# Substitutions in an antibody Fv modelled against an Asp23/Gls24 protein

The target was an Asp23/Gls24 family envelope stress response protein from *Exiguobacterium*.

Target sequence: MKGVESMSYNLNNADGVVNVSQQVIEVIAGVAVQETEGIAFTQDDSKLQEKQMVKLVKVEDEDGAITVSLSVHIKYGMSIIKTAGKVQERIAQDMENMLAFQPKAVNVRVIGLLKG

Starting Fv, numbered sequentially along each chain: VH: QVQLVESGGGVVRPGRSLRLSCAASGFTLRNYRINWVRQAPGKGLEWVAYIGLTEGRAYYRDSVKGRFTISRDDSKNTLYLQMNSLRTEDTAVYYCARTLKVEYEGLSLLFGMDVWGLGTTVTVSS VL: DIVMTQSPLSLSVTPGEPASISCRSSQSLRILYGLSALDWYLQKPGHSPQLLIYLASTRASGVPDRFSGSGSGTEYTLKISRVEAEDVGVYYCMQDKRAPYTFGQGTKLEIK

The two are predicted to dock like this:
Amino acid sequence: MKGVESMSYNLNNADGVVNVSQQVIEVIAGVAVQETEGIAFTQDDSKLQEKQMVKLVKVEDEDGAITVSLSVHIKYGMSIIKTAGKVQERIAQDMENMLAFQPKAVNVRVIGLLKG
Amino acid sequence: QVQLVESGGGVVRPGRSLRLSCAASGFTLRNYRINWVRQAPGKGLEWVAYIGLTEGRAYYRDSVKGRFTISRDDSKNTLYLQMNSLRTEDTAVYYCARTLKVEYEGLSLLFGMDVWGLGTTVTVSS
Amino acid sequence: DIVMTQSPLSLSVTPGEPASISCRSSQSLRILYGLSALDWYLQKPGHSPQLLIYLASTRASGVPDRFSGSGSGTEYTLKISRVEAEDVGVYYCMQDKRAPYTFGQGTKLEIK
């Protein structure tokens, strides 16, 4: 909407260019994290606000090549590599499913552990 | 008029191969996600695979992965399903179905199969 | 895989009366904009499936307004306000949130 502070990105797919707001990519990443066992953005994701989400999800655009970067916590005792990999694959699949677009990369930074 | 027409079904023995065709008219097939959906006799619908808008991206149900290959020929506006190592459990009517492009809040979302063919029957029996 | 469960599996309705079919998913079907990736299909006897509802509540082109869809998260409902003879067939819900896409078992609707 007019006057809304948002960043947007041009996605290239078979139909040409689709303009996608950062909020769209944040929601896709958010759903992927919420629906993957053993991972969260914070100890209590129910309290996250939009401004905090921007710090935890970064989107980079290099001439239509999109990189999505996440900062997450993983449950103590779970494989960090396997859990992060599930989220990476989930985000890529959801972007393909909804937008017909594959990101160049999905980077996951593990910044802490969830207490189990 | 938007239309999908399947062909290539038949009766084959287990272990053999078939190739199904799905010819599109009234639209450019490569611009849409196209699904294969099957229905065993007296049973419900079962999604099999789709090919995405860009070449090389296809998704399959686990029970056919490695045996079935979805592909398309843009010059013929036709989708193919190569079915190898067929099993009796693959017996079904096979439909191709186009995914709708839905405009919502400035995005083109891909949800709903709005155009279906009439189906082609595959029977795998000894 | 997301499991889709329909109820009832069979429904017998007097013409002119309402009908309601429920669909439950094993995981949330929520996507962007508060939308849900849930479709409803009707397969009339001897015919290919046809799309009735997509995104949980949006009627497909040409579908009569007596059909409506609702629900969110993991619970969805298809309602027919007044059943007509042409509504006979098998109704399927399907999630298209994530491949592999999955259908419910189907609900056979018959006229009493």
């Amino acid at each position: 909407m007019k006057g809304v502070e948002s960043m947007s990105y041009n996605l290239n797919n078979a139909d040409g260019v689709v303009n996608v707001s950062q909020q769209v990519i944040e929601v896709i990443a958010g759903v992927a994290v919420q629906e993957t066992e053993g991972i969260a953005f914070t100890q209590d994701d129910s309290k996250l606000q939009e401004k905090q989400m921007v710090k935890l999800v970064k989107v980079e655009d290099e001439d239509g090549a999109i990189t999505v970067s996440l900062s997450v916590h993983i449950k103590y005792g779970m494989s960090i590599i396997k859990t992060a990999g599930k989220v990476q694959e989930r985000i890529a699949q959801d972007m393909e499913n909804m937008l017909a677009f594959q990101p160049k990369a999905v980077n996951v930074r593990v910044i802490g552990l969830l207490k189990g | 008029q938007v239309q999908l027409v399947e062909s290539g079904g038949g009766v084959v023995r287990p272990g053999r191969s078939l190739r199904l065709s799905c010819a599109a008219s009234g639209f450019t097939l490569r611009n849409y996600r196209i699904n294969w959906v099957r229905q065993a006799p007296g049973k419900g619908l079962e999604w099999v695979a789709y090919i995405g808008l860009t070449e090389g991206r296809a998704y399959y149900r686990d029970s056919v992965k490695g045996r079935f290959t979805i592909s398309r020929d843009d010059s013929k506006n036709t989708l193919y399903l190569q079915m190898n190592s067929l099993r009796t459990e693959d017996t079904a009517v096979y439909y191709c179905a186009r995914t709708l492009k839905v405009e919502y809040e400035g995005l083109s979302l891909l949800f709903g199969m709005d155009v279906w063919g009439l189906g082609t029957t595959v029977t795998v029996s000894s | 895989d997301i499991v889709m469960t329909q109820s009832p599996l069979s429904l017998s309705v007097t013409p002119g009366e309402p009908a309601s079919i429920s669909c439950r998913s094993s995981q949330s079907l929520r996507i962007l904009y508060g939308l849900s990736a849930l479709d409803w299909y009707l397969q009339k006897p001897g015919h290919s499936p046809q799309l009735l509802i997509y995104l949980a509540s949006t009627r497909a082109s040409g579908v009569p307004d007596r059909f409506s869809g609702s629900g969110s998260g993991t619970e969805y409902t298809l309602k027919i306000s007044r059943v007509e003879a042409e509504d006979v067939g098998v109704y399927y819900c399907m999630q298209d949130k994530r491949a592999p896409y999955t259908f419910g078992q189907g609900t056979k609707l018959e006229i009493k």

All structures and binding effects described here were computed, not measured.

## 1. Light-chain D96R

Light-chain D96R was predicted to be severely damaging. Asp96 had hydrogen-bonded through its backbone to target Asn97, and the candidate could not be placed reliably on the target. Arginine has the same backbone, so its bulk or reversed charge may have disturbed CDR-L3.

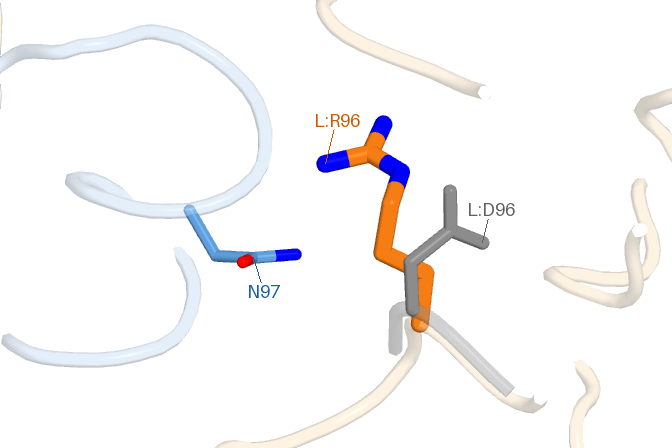
Light-chain D96R near target Asn97, overlaid on the template's pose, with the old side chain gray, the new one orange and the target blue. These views use one predicted model apiece and draw its polar contacts as dashes; the description keeps to bonds found in a majority of the models.

## 2. Light-chain S28N

Light-chain S28N was predicted to be neutral, and the template was kept. Serine and asparagine both only grazed target Glu35, suggesting that this CDR-L1 position contributed little.

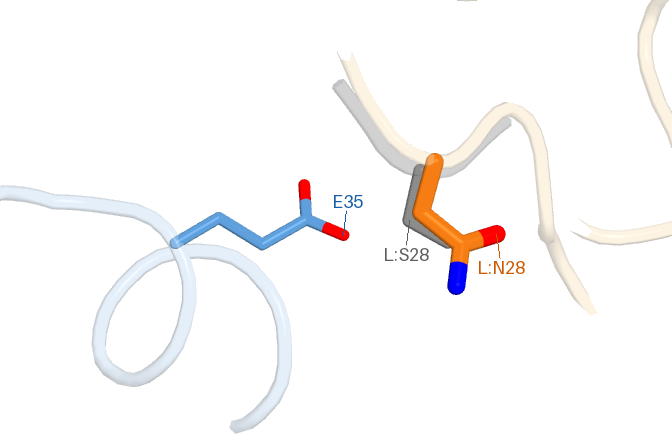
Light-chain S28N beside target Glu35.

## 3. Heavy-chain R33F and light-chain K97N

With heavy-chain R33F and light-chain K97N, computed binding went down sharply. Heavy-chain Arg33 had hydrogen-bonded to target Glu96 and Asn97, while light-chain Lys97 had formed a salt bridge with target Glu35. Losing either basic group could have mattered, but the candidate gave no dependable structure.

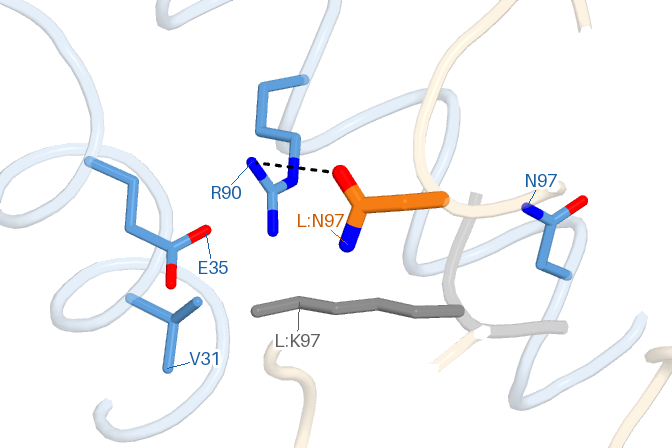
Light-chain K97N with target Val31, Glu35, Arg90 and Asn97.

## 4. Heavy-chain L110H

The heavy-chain L110H candidate ranked far worse. Leu110, in CDR-H3, had rested against target Ala100, and with histidine the binding mode became uncertain. A polar ring probably suited this nonpolar contact poorly.

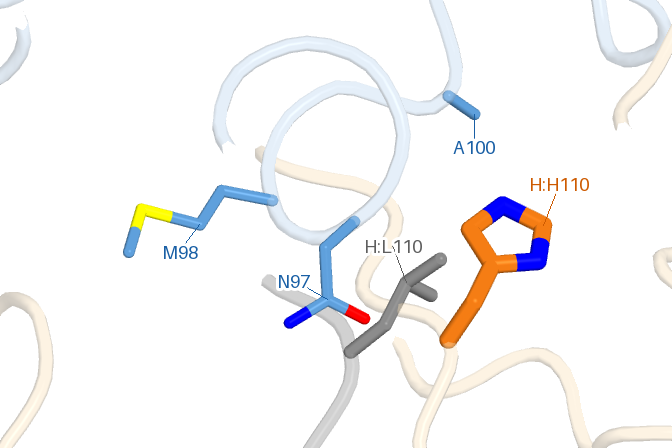
Heavy-chain L110H with target Asn97, Met98 and Ala100.

## 5. Heavy-chain Y59K and L110G

Together, heavy-chain Y59K and L110G were predicted to be strongly deleterious. Tyr59 had lain against target Glu96 and hydrogen-bonded to target Gln102, and glycine removed the side chain that met target Ala100. No reliable complex emerged, possibly because packing was lost at either site.

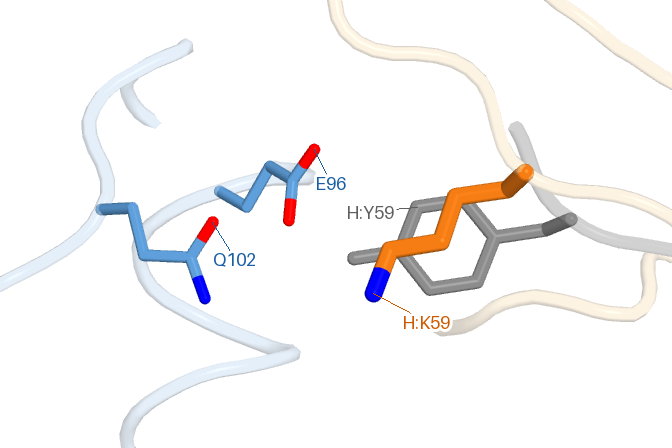
Heavy-chain Y59K near target Glu96 and Gln102.

## 6. Heavy-chain R33L

With heavy-chain R33L, computed binding went up sharply, and the candidate became the template. Leucine gave up arginine's hydrogen bonds from CDR-H1 to target Glu96 and Asn97, only brushing those residues, and the Fv shifted.

The backbone of heavy-chain Leu53 now bonded to target Glu96, and that of heavy-chain Ser108 to the backbone of target Met98. Heavy-chain Tyr59 moved from target Glu96 and Gln102 to Glu89, while light-chain Asp96 lost its bond to target Asn97. The gain probably came from this repositioning more than from leucine's own contacts.

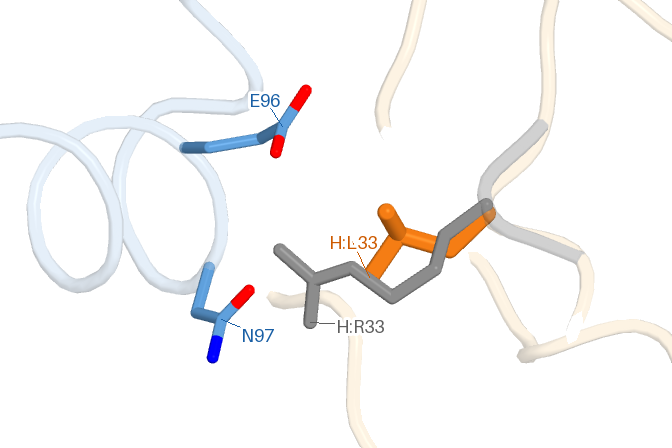
Heavy-chain R33L near target Glu96 and Asn97, with the old binder overlaid on the new pose.

## 7. Heavy-chain L53I and light-chain K97Y

Combining heavy-chain L53I with light-chain K97Y gave a candidate that ranked far worse than the new template. Ile53 kept the backbone bond to target Glu96 and the contact with Ala100, but no longer packed against Glu96. Tyr97 replaced the salt bridge to target Glu35 with hydrogen bonds to Glu35 and Arg90, and heavy-chain Arg57 lost a bond to target Gln102. Either poorer packing or the missing charge pair may have been responsible.

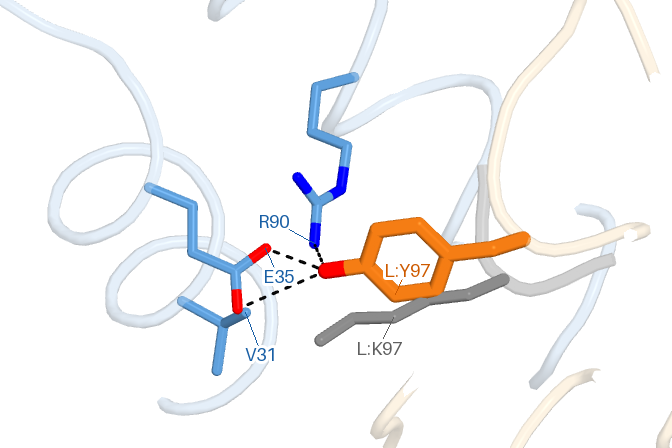
Light-chain K97Y with target Val31, Glu35 and Arg90.

## 8. Heavy-chain L53I and light-chain R98P

Heavy-chain L53I with light-chain R98P was predicted to be highly damaging. Here Ile53 preserved leucine's contacts. Light-chain Arg98 had formed a salt bridge with target Glu35 and leaned on Arg90, whereas proline only skimmed target Arg90 and Gln93. This pointed toward the proline, although neither change was tested alone.

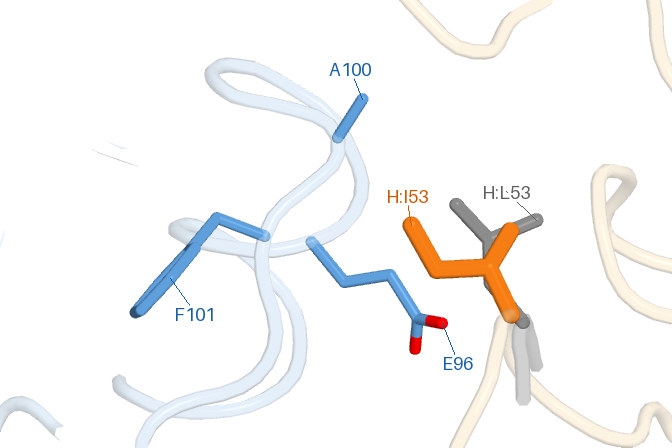
Heavy-chain L53I with target Glu96, Ala100 and Phe101.

## 9. Heavy-chain L33K and E55G

Heavy-chain L33K with E55G was predicted to be advantageous, and both changes entered the template. Lys33 reached target Asn97 with a hydrogen bond, as did heavy-chain Tyr50. Glu55 had scarcely met target Gln102, but the Gly55 backbone bonded to it, while heavy-chain Arg57 ceased to. Lysine's long polar side chain and glycine's flexibility in CDR-H2 could each have helped.

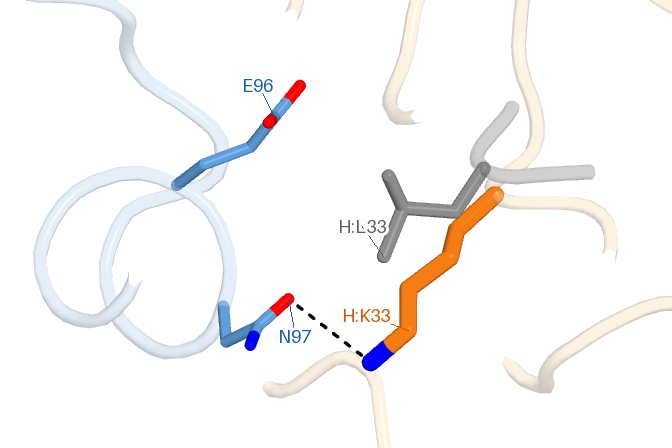
Heavy-chain L33K near target Glu96 and Asn97.

## 10. Heavy-chain L110N and light-chain K97L

After heavy-chain L110N and light-chain K97L, computed binding went down steeply. In the template, Leu110 had packed against target Glu96 and Asn97 and paired with the latter's backbone, while Lys97 had bridged to target Glu35. The candidate's placement was unreliable, plausibly because it lacked both a hydrophobic contact and a complementary charge.

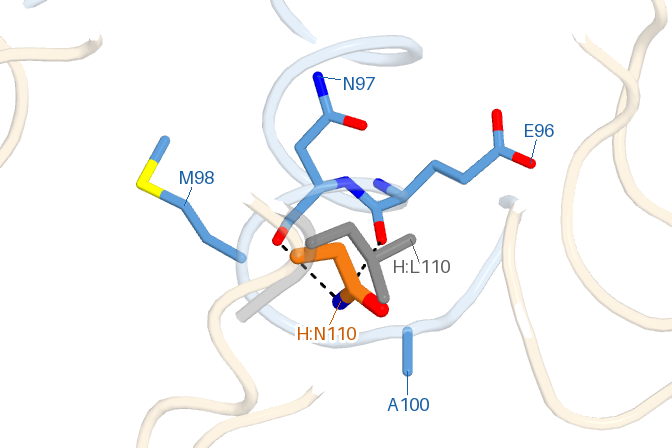
Heavy-chain L110N with target Glu96, Asn97, Met98 and Ala100.

## 11. Heavy-chain G52T and light-chain Y101N

The candidate carrying heavy-chain G52T and light-chain Y101N ranked far worse. Gly52 had sat just within reach of target Glu96, and Tyr101 had hydrogen-bonded to target Asn97. Threonine may have crowded CDR-H2, or asparagine may have been too short, but no trustworthy structure was available to decide.

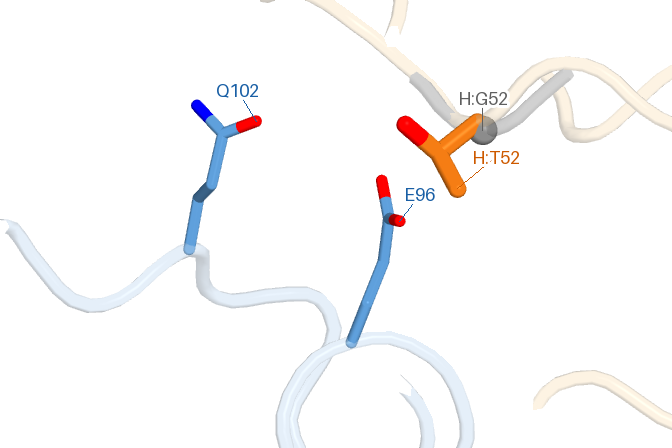
Heavy-chain G52T near target Glu96 and Gln102, overlaid on the template's pose.

## 12. Heavy-chain Y59R

Heavy-chain Y59R was predicted to be strongly deleterious. Arginine still lay against target Gln93 but lost tyrosine's hydrogen bond to its backbone, and the Fv moved. Heavy-chain Lys33 and Leu110 gained contacts with target Asn97 and Met98, while heavy-chain Tyr50, Leu53 and Arg57 lost interactions with target Asn97, Glu96 and Ala92, respectively. Tyrosine thus appeared to help hold CDR-H2 against the target helix.

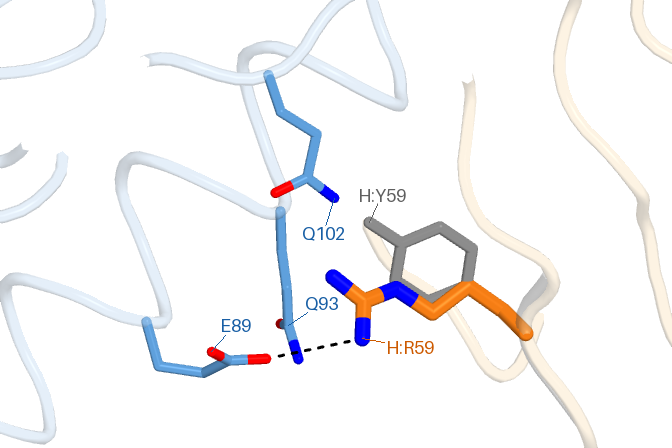
Heavy-chain Y59R with target Glu89, Gln93 and Gln102, the old binder overlaid on the new pose.

## 13. Heavy-chain G52R and Y59H

Pairing heavy-chain G52R with Y59H sent computed binding far down. The changes put a large side chain close to target Glu96 and removed the tyrosine that bonded to target Gln93. The complex could not be modelled with confidence, so crowding at the former glycine remained only a possible cause.

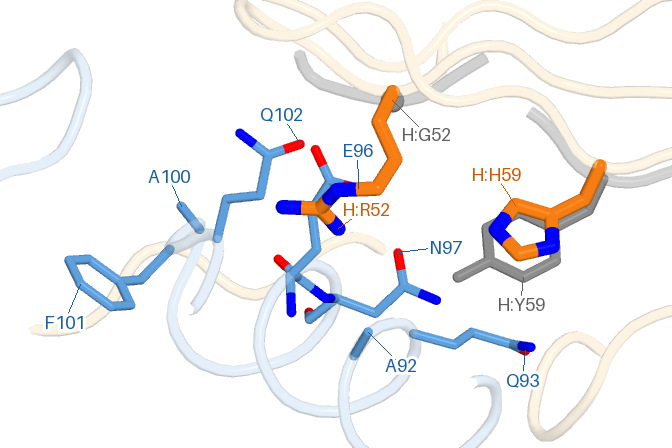
Heavy-chain G52R and Y59H near target Gln93, Glu96, Asn97 and Gln102, overlaid on the template's pose.

## 14. Heavy-chain Y59H and light-chain L32Y

Heavy-chain Y59H with light-chain L32Y ranked far worse. Tyr32 kept leucine's contacts with target Val27, Ile28 and Met98 and added Val24. His59 stayed against target Gln93 without bonding to its backbone. Also lost were the links from heavy-chain Tyr50 to target Asn97, heavy-chain Arg57 to target Ala92, and light-chain Ala99 to target Gln93. The resemblance to Y59R implicated His59 without clearing Tyr32.

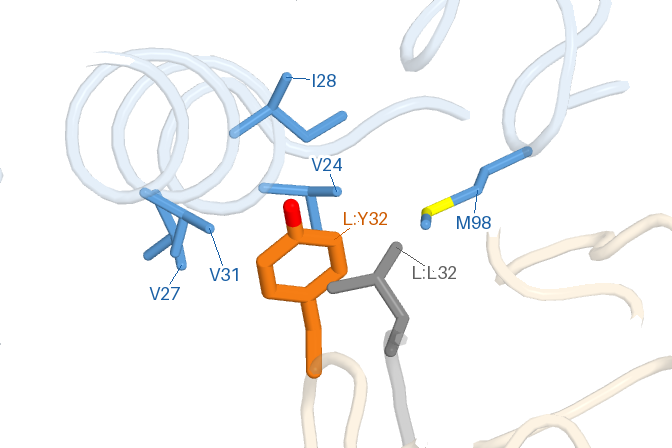
Light-chain L32Y with target Val24, Val27, Ile28, Val31 and Met98.

## 15. Heavy-chain K33N and R57Q

Heavy-chain K33N and R57Q were jointly predicted to be very damaging. Asn33 retained a hydrogen bond to target Asn97, but heavy-chain Tyr50 switched from that residue to target Gln93. Gln57 lost arginine's packing against target Ala92 and only grazed Glu89 and Glu96. A shorter side chain may have been costly at either position.

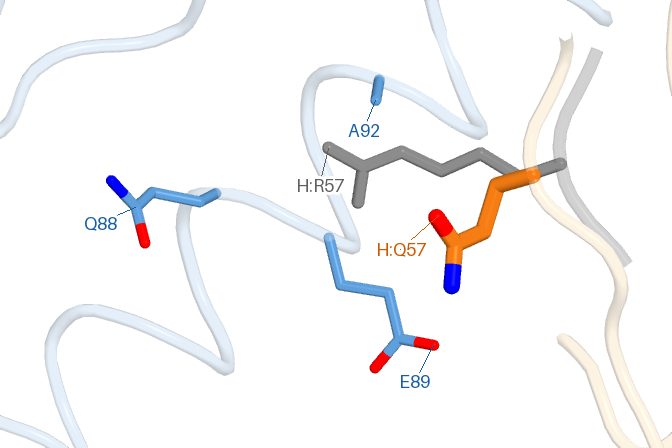
Heavy-chain R57Q with target Gln88, Glu89 and Ala92.

## 16. Light-chain K97E

Light-chain K97E ranked worse than the template. Lysine had formed a salt bridge with target Glu35 while sitting near the like charge of target Arg90. Glutamate reversed this arrangement, suggesting that Glu35 was the more valuable partner.

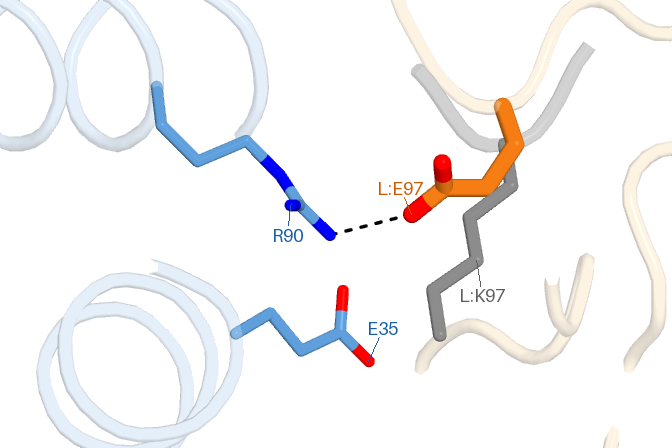
Light-chain K97E with target Glu35 and Arg90.

## The final design and what the predictions favored

The best design was candidate 9, which carried heavy-chain R33K (by way of leucine) and E55G. It ranked far better than the starting Fv, and its interface was predicted with confidence.

Final sequence: VH: QVQLVESGGGVVRPGRSLRLSCAASGFTLRNYKINWVRQAPGKGLEWVAYIGLTGGRAYYRDSVKGRFTISRDDSKNTLYLQMNSLRTEDTAVYYCARTLKVEYEGLSLLFGMDVWGLGTTVTVSS VL: DIVMTQSPLSLSVTPGEPASISCRSSQSLRILYGLSALDWYLQKPGHSPQLLIYLASTRASGVPDRFSGSGSGTEYTLKISRVEAEDVGVYYCMQDKRAPYTFGQGTKLEIK

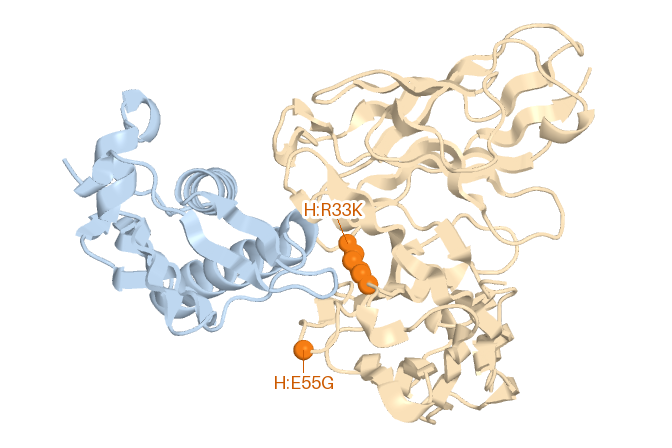
The final complex, with the target pale blue, the binder pale orange and the side chains that differ from the start as orange spheres.

The predictions favored a binder that surrounded target Asn97 with hydrogen-bonding side chains: heavy-chain Lys33 and Tyr50 and light-chain Tyr101. Hydrophobic residues lay alongside, with heavy-chain Leu109, Leu110 and Phe111 covering target Glu96 to Met98, and light-chain Ile31 and Leu32 covering the patch formed by target Val27, Ile28 and Met98.

In CDR-H2, the preferred arrangement placed Tyr59 on target Gln93, Arg57 on target Ala92 and Leu53 on target Ala100, with the Gly55 and Gly56 backbones bonding to target Gln102. Positive side chains met the target's acids, light-chain Lys97 at Glu35 and heavy-chain Lys101 at Asp15.

Single changes argued against arginine at light-chain 96 or heavy-chain 59, histidine at heavy-chain 110 and glutamate at light-chain 97. Larger residues at heavy-chain 52 and proline at light-chain 98 also looked unfavorable, although these were seen only in combination with other changes.